The target is a bacterial FHA domain-containing protein.

Target sequence: MPENSAFLKGLTPEAKSALGGDMVEIKRFPFRVGRESRMFAPPSPVPDSRRRSDSTPNNDLYLIELGPLLNVSRVHFLIDRQVSGYLLVDRGSACGTLVEGEHVGERKKGGSRPLHHSDVIIVGTSESRYVFKFLILDKP

Starting nanobody, numbered sequentially along the chain: QVQLVETGGGLVQPGGSLRLSCTASGFTLRDYSNTWYRQAPGKQRELVAVITSYDGYTNYTDSVRGRFTISRDNTKNMVYLQMNSLKPEDTAVYYCNVGGDDSWGQGTQVTVSS

Structure prediction before any mutation:
């Protein structure tokens, strides 16, 4: 089967910084995205995410968010593939994921929808600093 | 090409259970997201449940959460939808989909009626 190459393009400075550049190729699926844990914060009784074990990687792309108003959950969304398409799956994030302005998940419910070339992904509410564009390019 | 066959539909009373099966050939289901959709008369096809590649993360639309369970048997290359506590609102043709927008089977009819 011919394979497509899938990419995430950063549309905001924060998204570009997380990618390490303007754009990254997604080489493995599912491709998981979520917030990085705060490294030097003292242990807190406040629950943050669904998982406390890291026996397997939780995310393939980690987003940094500072301050008290967090849009990004530590376990936020993933991109997966089908034979001739792609799917975005919100993994039970608190604020949800917007795809072309459509809500996918929120309030930890999760959700899923097809993901198409040039779809814009906002990680969280419309106020999130993390905005990406999903691109599908044919392999030469 | 992707070949998917849905079975297990039928007529059932409210509160009953059915198990739908999706048999795949020509590819390995574990390598892709597997989904169930349904379409009621006069309505758009809606996503009901997903199970992701490899990790097997599952999620459901709100109206079936807690009642339906999607699962995959990698040794048999099959996907299932266990439907419990069925309601008349669950009446629809159910489709399993791995091929994305371009590939749909005939589906299997589920009718929940008193």

All structures and mutation effects described here were computed by prediction, and none was measured.

The first candidate, Y57S, was predicted to associate with the target far less readily than the reference, at this point the starting nanobody. In CDR2, Y57 had rested against the target's V89 and R91 and hydrogen-bonded to the R91 backbone. The nanobody now adopted a different pose, with serine against the target's P30. Losing the ring's broad surface probably removed an anchor.

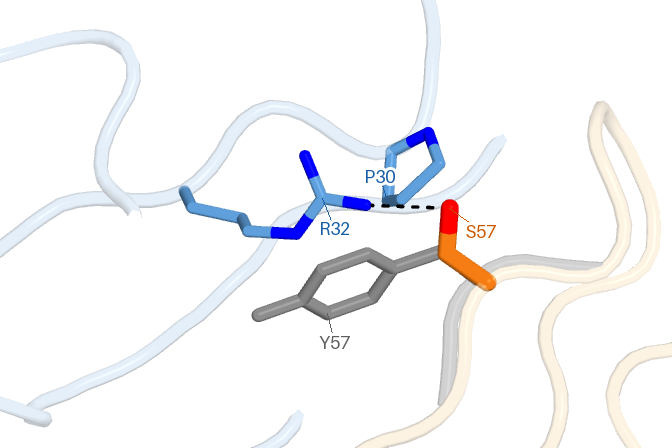
Y57S near target P30 and R32, with the old binder laid onto the new pose; in all close-ups the old side chain is gray, the new one orange and the target's residues blue. Only one of the repeated predictions is pictured each time, with dashes for its possible hydrogen bonds; the text counts only contacts that most of the models share.

For D31Q, the call was a rise in predicted binding. In CDR1, aspartate had only grazed the target's R81, whereas glutamine formed a hydrogen bond with it involving the backbone. The binder's N59 also gained contact with target G111. A negative charge near an arginine may look attractive, but this one had formed no salt bridge and appeared dispensable. The candidate became the reference.

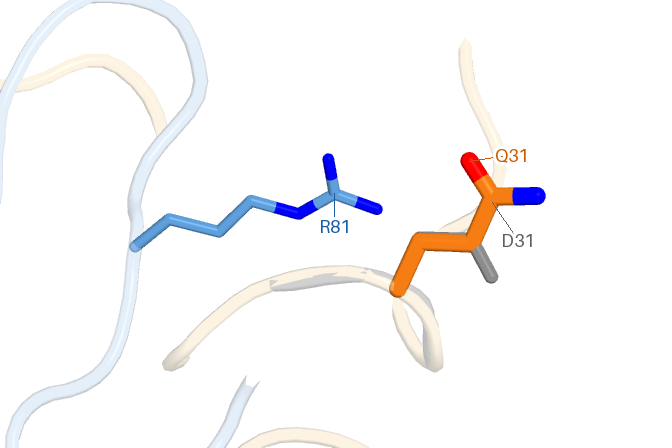
D31Q beside target R81.

G99P against the reference gave a large predicted advantage to the reference. G99, in CDR3, had made a backbone hydrogen bond to the target's S84, and with proline no reliable pose emerged. Proline lacks an amide hydrogen and restricts backbone angles, either of which could have upset this close approach.

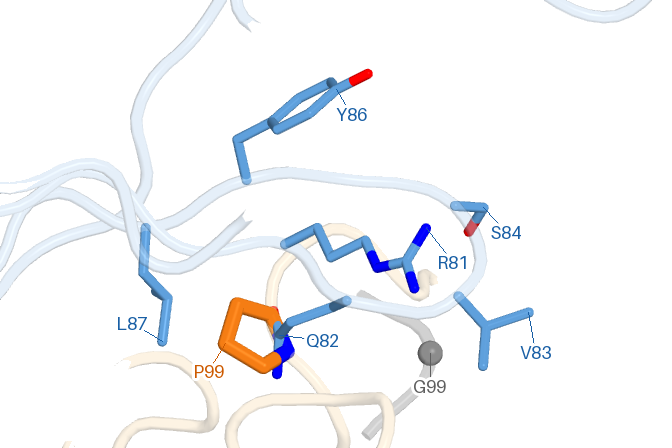
G99P laid onto the earlier design's pose, with target R81 to S84, Y86 and L87.

Evaluation of Y32D placed it far below the reference in predicted binding. The CDR1 tyrosine had lain across the target's R81, Q82 and V83, and the aspartate variant could not be docked with confidence. A short, charged side chain was presumably a poor replacement for a ring covering three residues, even with an arginine among them.

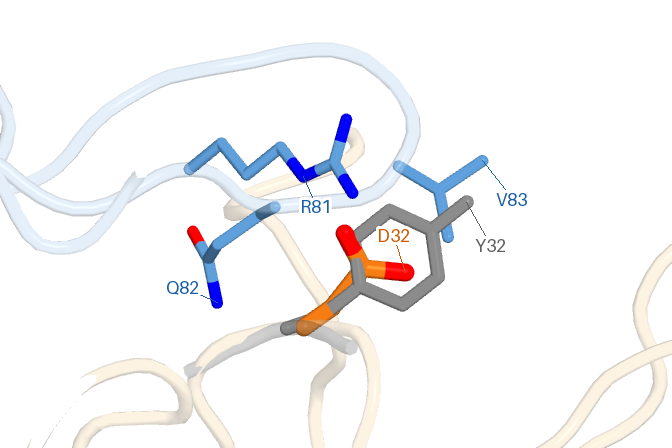
Y32D laid onto the earlier design's pose, with target R81, Q82 and V83.

Once V98I was in the sequence, predicted affinity was higher. This CDR3 position kept its backbone-to-backbone hydrogen bond with target V83, and the neighbouring G99 regained one with target S84 that the starting design had also made. Isoleucine retains valine's branched, strand-favoring shape and adds a carbon, which may have settled the loop against the target. V98I joined D31Q in the reference.

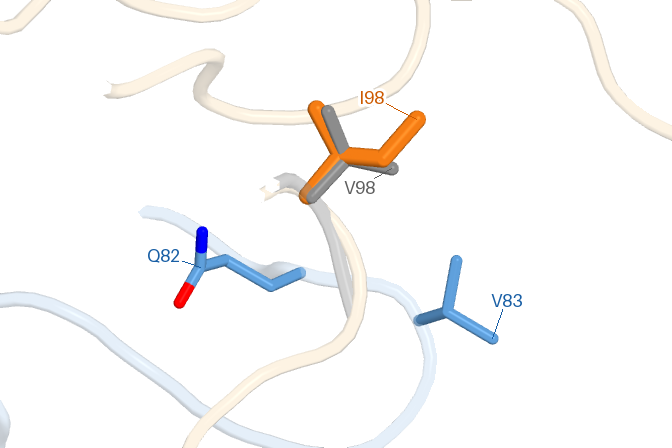
V98I beside target Q82 and V83.

The Y57T variant was expected to engage the target much less readily than the reference. The tyrosine's packing against target V89 and R91 gave way to an uncertain placement of the whole nanobody. Threonine offers one more methyl group than serine, but apparently still too little reach and surface to replace the ring.

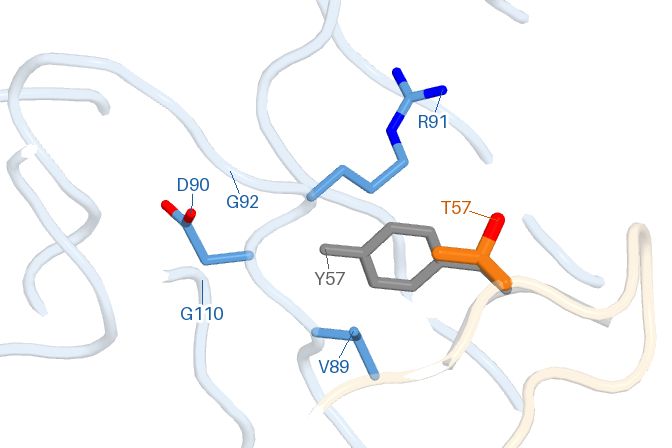
Y57T laid onto the earlier design's pose, with target V89, D90, R91, G92 and G110.

The call for Y32L was that predicted binding went down. Where tyrosine had contacted target R81, Q82 and V83, leucine touched only Q82, and the pose changed. The penalty was milder than with aspartate, suggesting that nonpolar bulk did part of the job and that a broad, flat ring did it better.

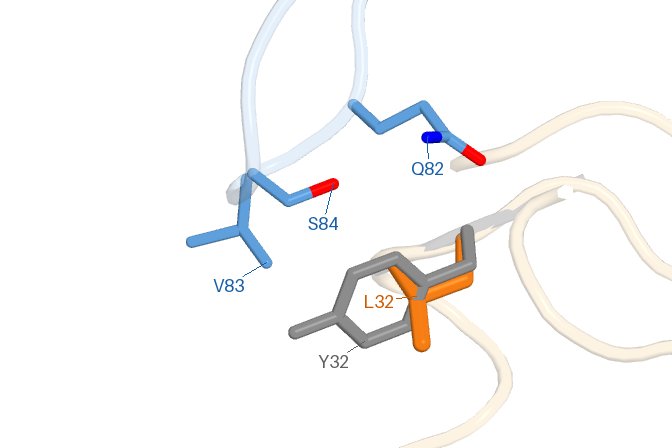
Y32L with target Q82, V83 and S84, the old binder laid onto the new pose.

Between T52R and the reference, the prediction strongly favored the reference. T52, in CDR2, had sat against the target's L78, and arginine left no dependable model of the complex. A long, charged side chain probably could not be accommodated where a compact one had met a hydrophobic residue.

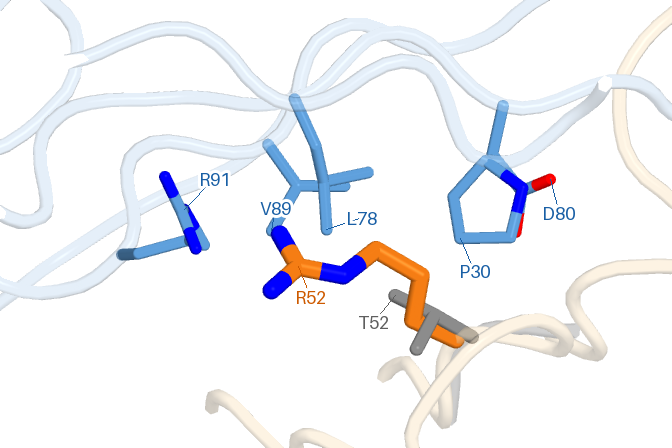
T52R laid onto the earlier design's pose, with target P30, L78, D80, V89 and R91.

D55W ranked below the reference in modelled binding. The CDR2 aspartate had formed a salt bridge with the target's R32. Tryptophan gave this up and leaned on target P30, while the binder's Y57 picked up a hydrogen bond to the backbone of target D90. The new contacts seemingly did not repay the loss of the charge pair.

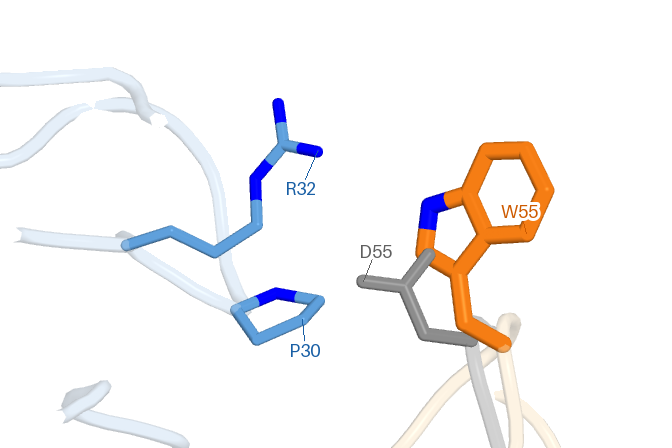
D55W with target P30 and R32.

With S103G in place, the computed affinity was lower. Neither serine nor glycine at this CDR3 position touched the target consistently, so the effect appeared indirect. The binder's N97 lost a hydrogen bond to target Q82, and G99 lost its backbone pairing with S84, although framework R65 gained packing against target K109. Glycine's flexibility may have loosened the loop that presented N97 and G99.

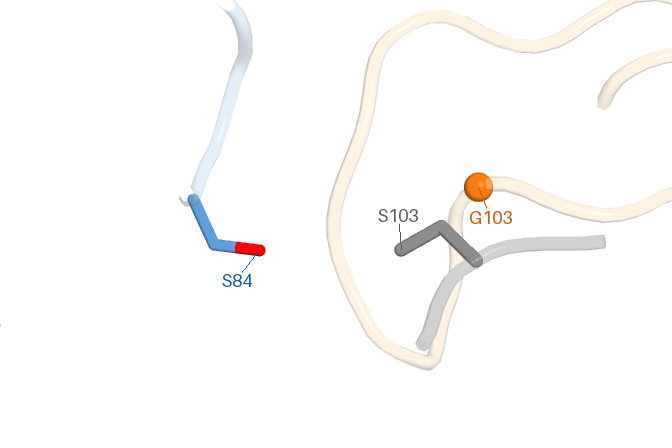
S103G with target S84.

The T35W variant was predicted to associate far less readily than the reference. T35, in CDR1, had made only glancing contact with target Q82 and L87, and tryptophan yielded no trustworthy pose. A light contact need not mean spare room: the large indole probably crowded the interface or disturbed the nanobody itself.

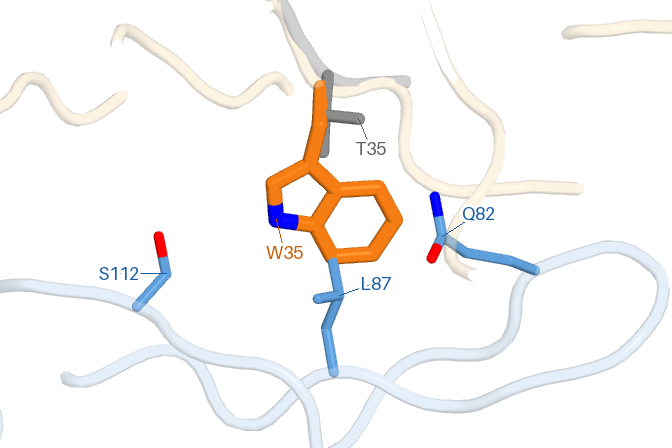
T35W laid onto the earlier design's pose, with target Q82, L87 and S112.

For Y57A, the call was a steep drop in predicted binding. Alanine removed the ring that had lain on target V89 and R91, and the complex could not be modelled convincingly. Since a small nonpolar residue fared as poorly as the small polar ones, missing surface looked like the shared problem.

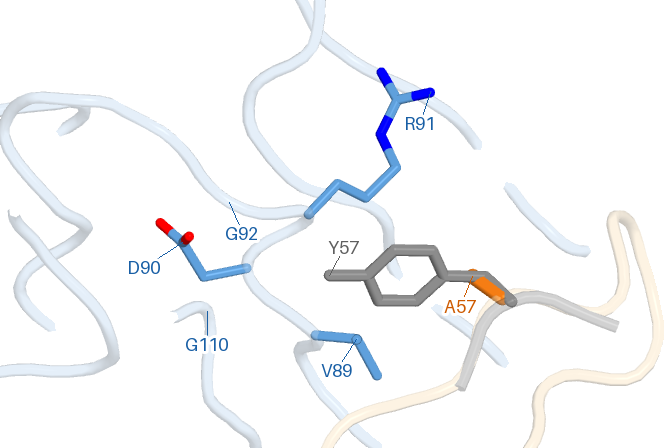
Y57A laid onto the earlier design's pose, with target V89, D90, R91, G92 and G110.

S33A against the reference gave the predicted advantage to the variant. In CDR1, serine had hydrogen-bonded to target D80, packed against it and paired backbone to backbone with R81. Alanine gave up the bond to D80, kept the other two contacts and added a backbone hydrogen bond to Q82. A hydroxyl must shed water to bind, so its bond may have been worth little, and the methyl group may have let the backbone seat better. S33A was carried forward with D31Q and V98I.

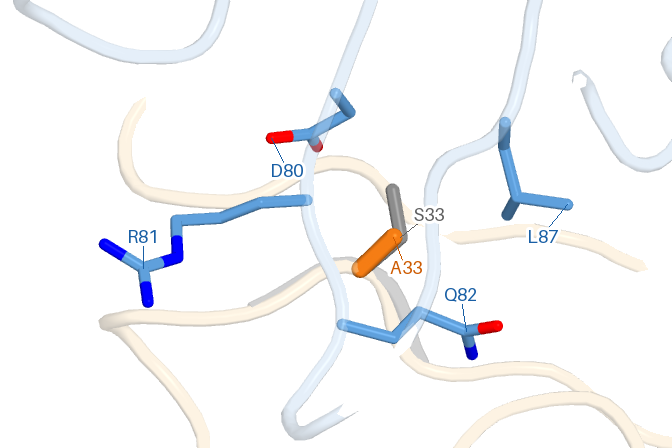
S33A with target D80, R81, Q82 and L87.

Assessment of Y57H put its expected binding far beneath that of the reference. Tyrosine had been packing on target V89 and R91 and bonding to the R91 backbone, while histidine produced no credible pose. Aromatic character alone seemed insufficient, perhaps because imidazole is smaller and more polar than the tyrosine ring.

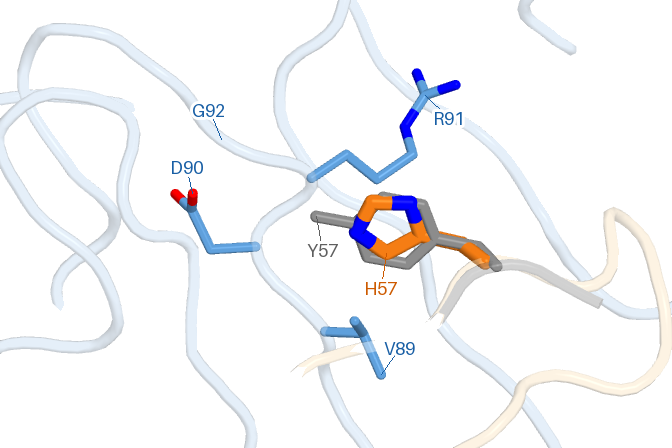
Y57H laid onto the earlier design's pose, with target V89, D90, R91 and G92.

Once T52K was introduced, predicted affinity was much lower. As with arginine, threonine's contact with target L78 was exchanged for an unresolved binding mode. Both replacements were long and positively charged, so the results could not separate crowding from the cost of placing a charge beside leucine.

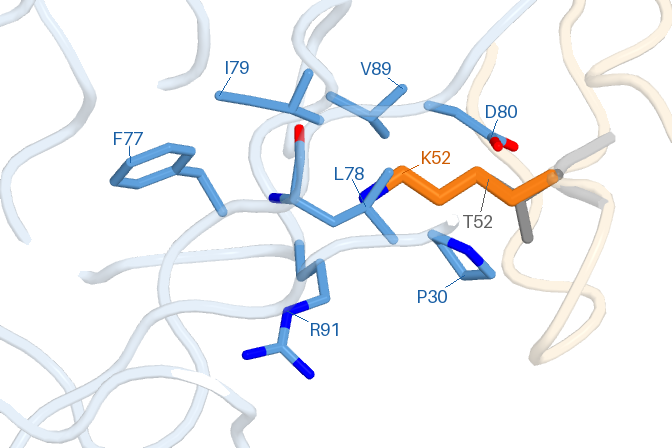
T52K laid onto the earlier design's pose, with target P30, F77 to D80, V89 and R91.

The S53P variant was modelled as binding much less readily than the reference. S53, in CDR2, had held the target's D80 through both backbone and side-chain hydrogen bonds, and with proline the pose became uncertain. Proline has neither a hydroxyl nor an amide hydrogen to offer a carboxylate, and it may also have bent the loop.

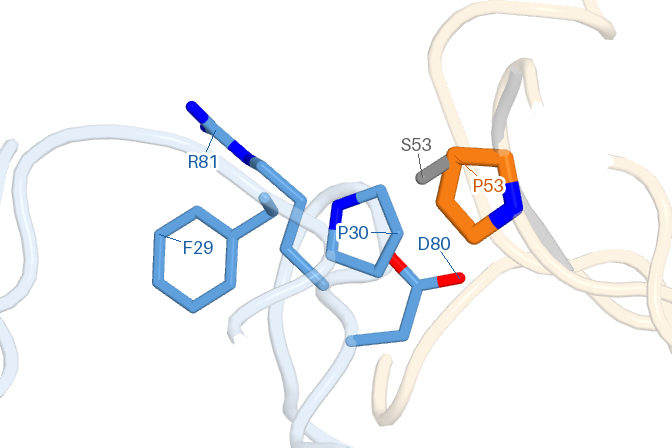
S53P laid onto the earlier design's pose, with target F29, P30, D80 and R81.

The call for G99S was a large fall in predicted binding. Serine still made a backbone hydrogen bond to target S84, but glycine's backbone-to-backbone pairing was gone and the pose shifted. The binder's V2 lost contact with target V83, and both A33 and N97 lost hydrogen bonds to Q82. Together with the proline result, this suggested that the position needed glycine's small size or conformational freedom.

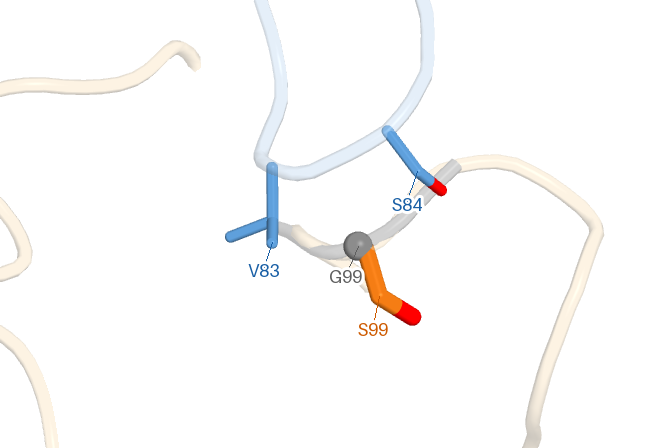
G99S with target V83 and S84.

Y57W against the reference left the predicted advantage with the reference. Tryptophan preserved the packing on target V89 and R91 but lost the hydrogen bond to the R91 backbone, and the binder's N59 lost both its packing and its hydrogen bond with target G111. The decline was smaller than for the other replacements here, consistent with a large ring supplying the necessary surface and tyrosine adding a better fit and a well-placed hydroxyl.

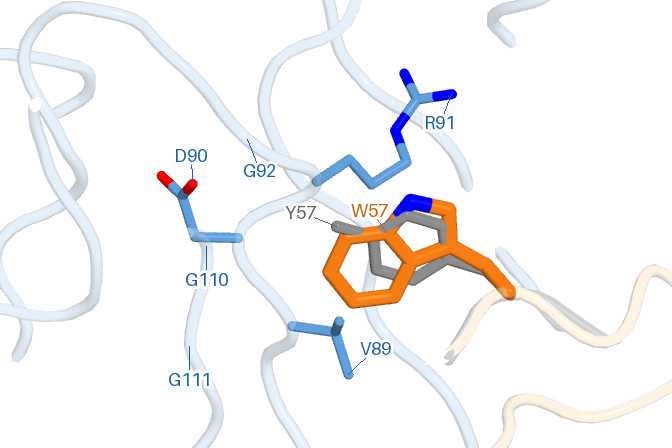
Y57W with target V89 to G92, G110 and G111.

The best design overall combined D31Q, S33A and V98I. It had a confidently modelled interface and was predicted to bind far better than the starting nanobody.

Final sequence: QVQLVETGGGLVQPGGSLRLSCTASGFTLRQYANTWYRQAPGKQRELVAVITSYDGYTNYTDSVRGRFTISRDNTKNMVYLQMNSLKPEDTAVYYCNIGGDDSWGQGTQVTVSS

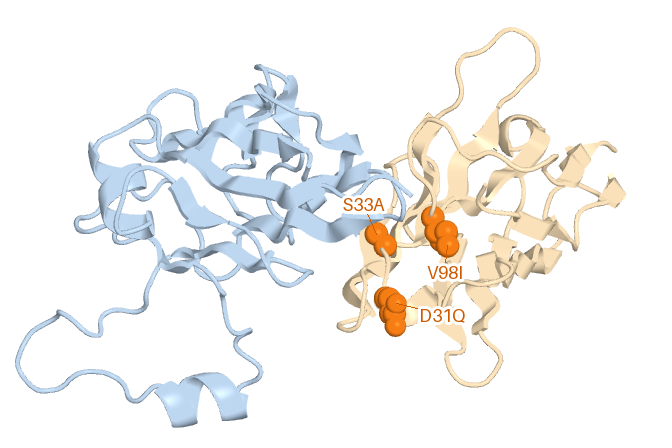
The whole final complex, with the target pale blue, the binder pale orange and the side chains that differ from the start as orange spheres.

Taken together, the predictions favored a binder that followed the target's D80 to S84 stretch closely with backbone hydrogen bonds, from A33 to target R81 and Q82, from I98 to V83 and from G99 to S84. On the binder, this went with alanine at 33, isoleucine at 98 and glycine at 99, along with glutamine over aspartate at 31 and a broad tyrosine at 32 covering target R81 to V83. In CDR2, the preferred residues were a compact threonine at 52 against target L78, serine at 53 donating hydrogen bonds to D80, aspartate at 55 opposite R32, and tyrosine at 57 across V89 and R91. The binder's N59 and R65 at the target's K109 to G111 segment, N97 at Q82 and D101 at H116 also contributed contacts, though these positions were never varied.

The predictions disfavored replacing either tyrosine, especially with a small or polar residue, placing long positive side chains at 52 or tryptophan at 35, and trading the salt bridge at 55 for bulk. They also argued against proline at the backbone-bonding positions 53 and 99, against even a serine at 99, and against glycine at 103, where a residue with no steady target contact still appeared to support CDR3.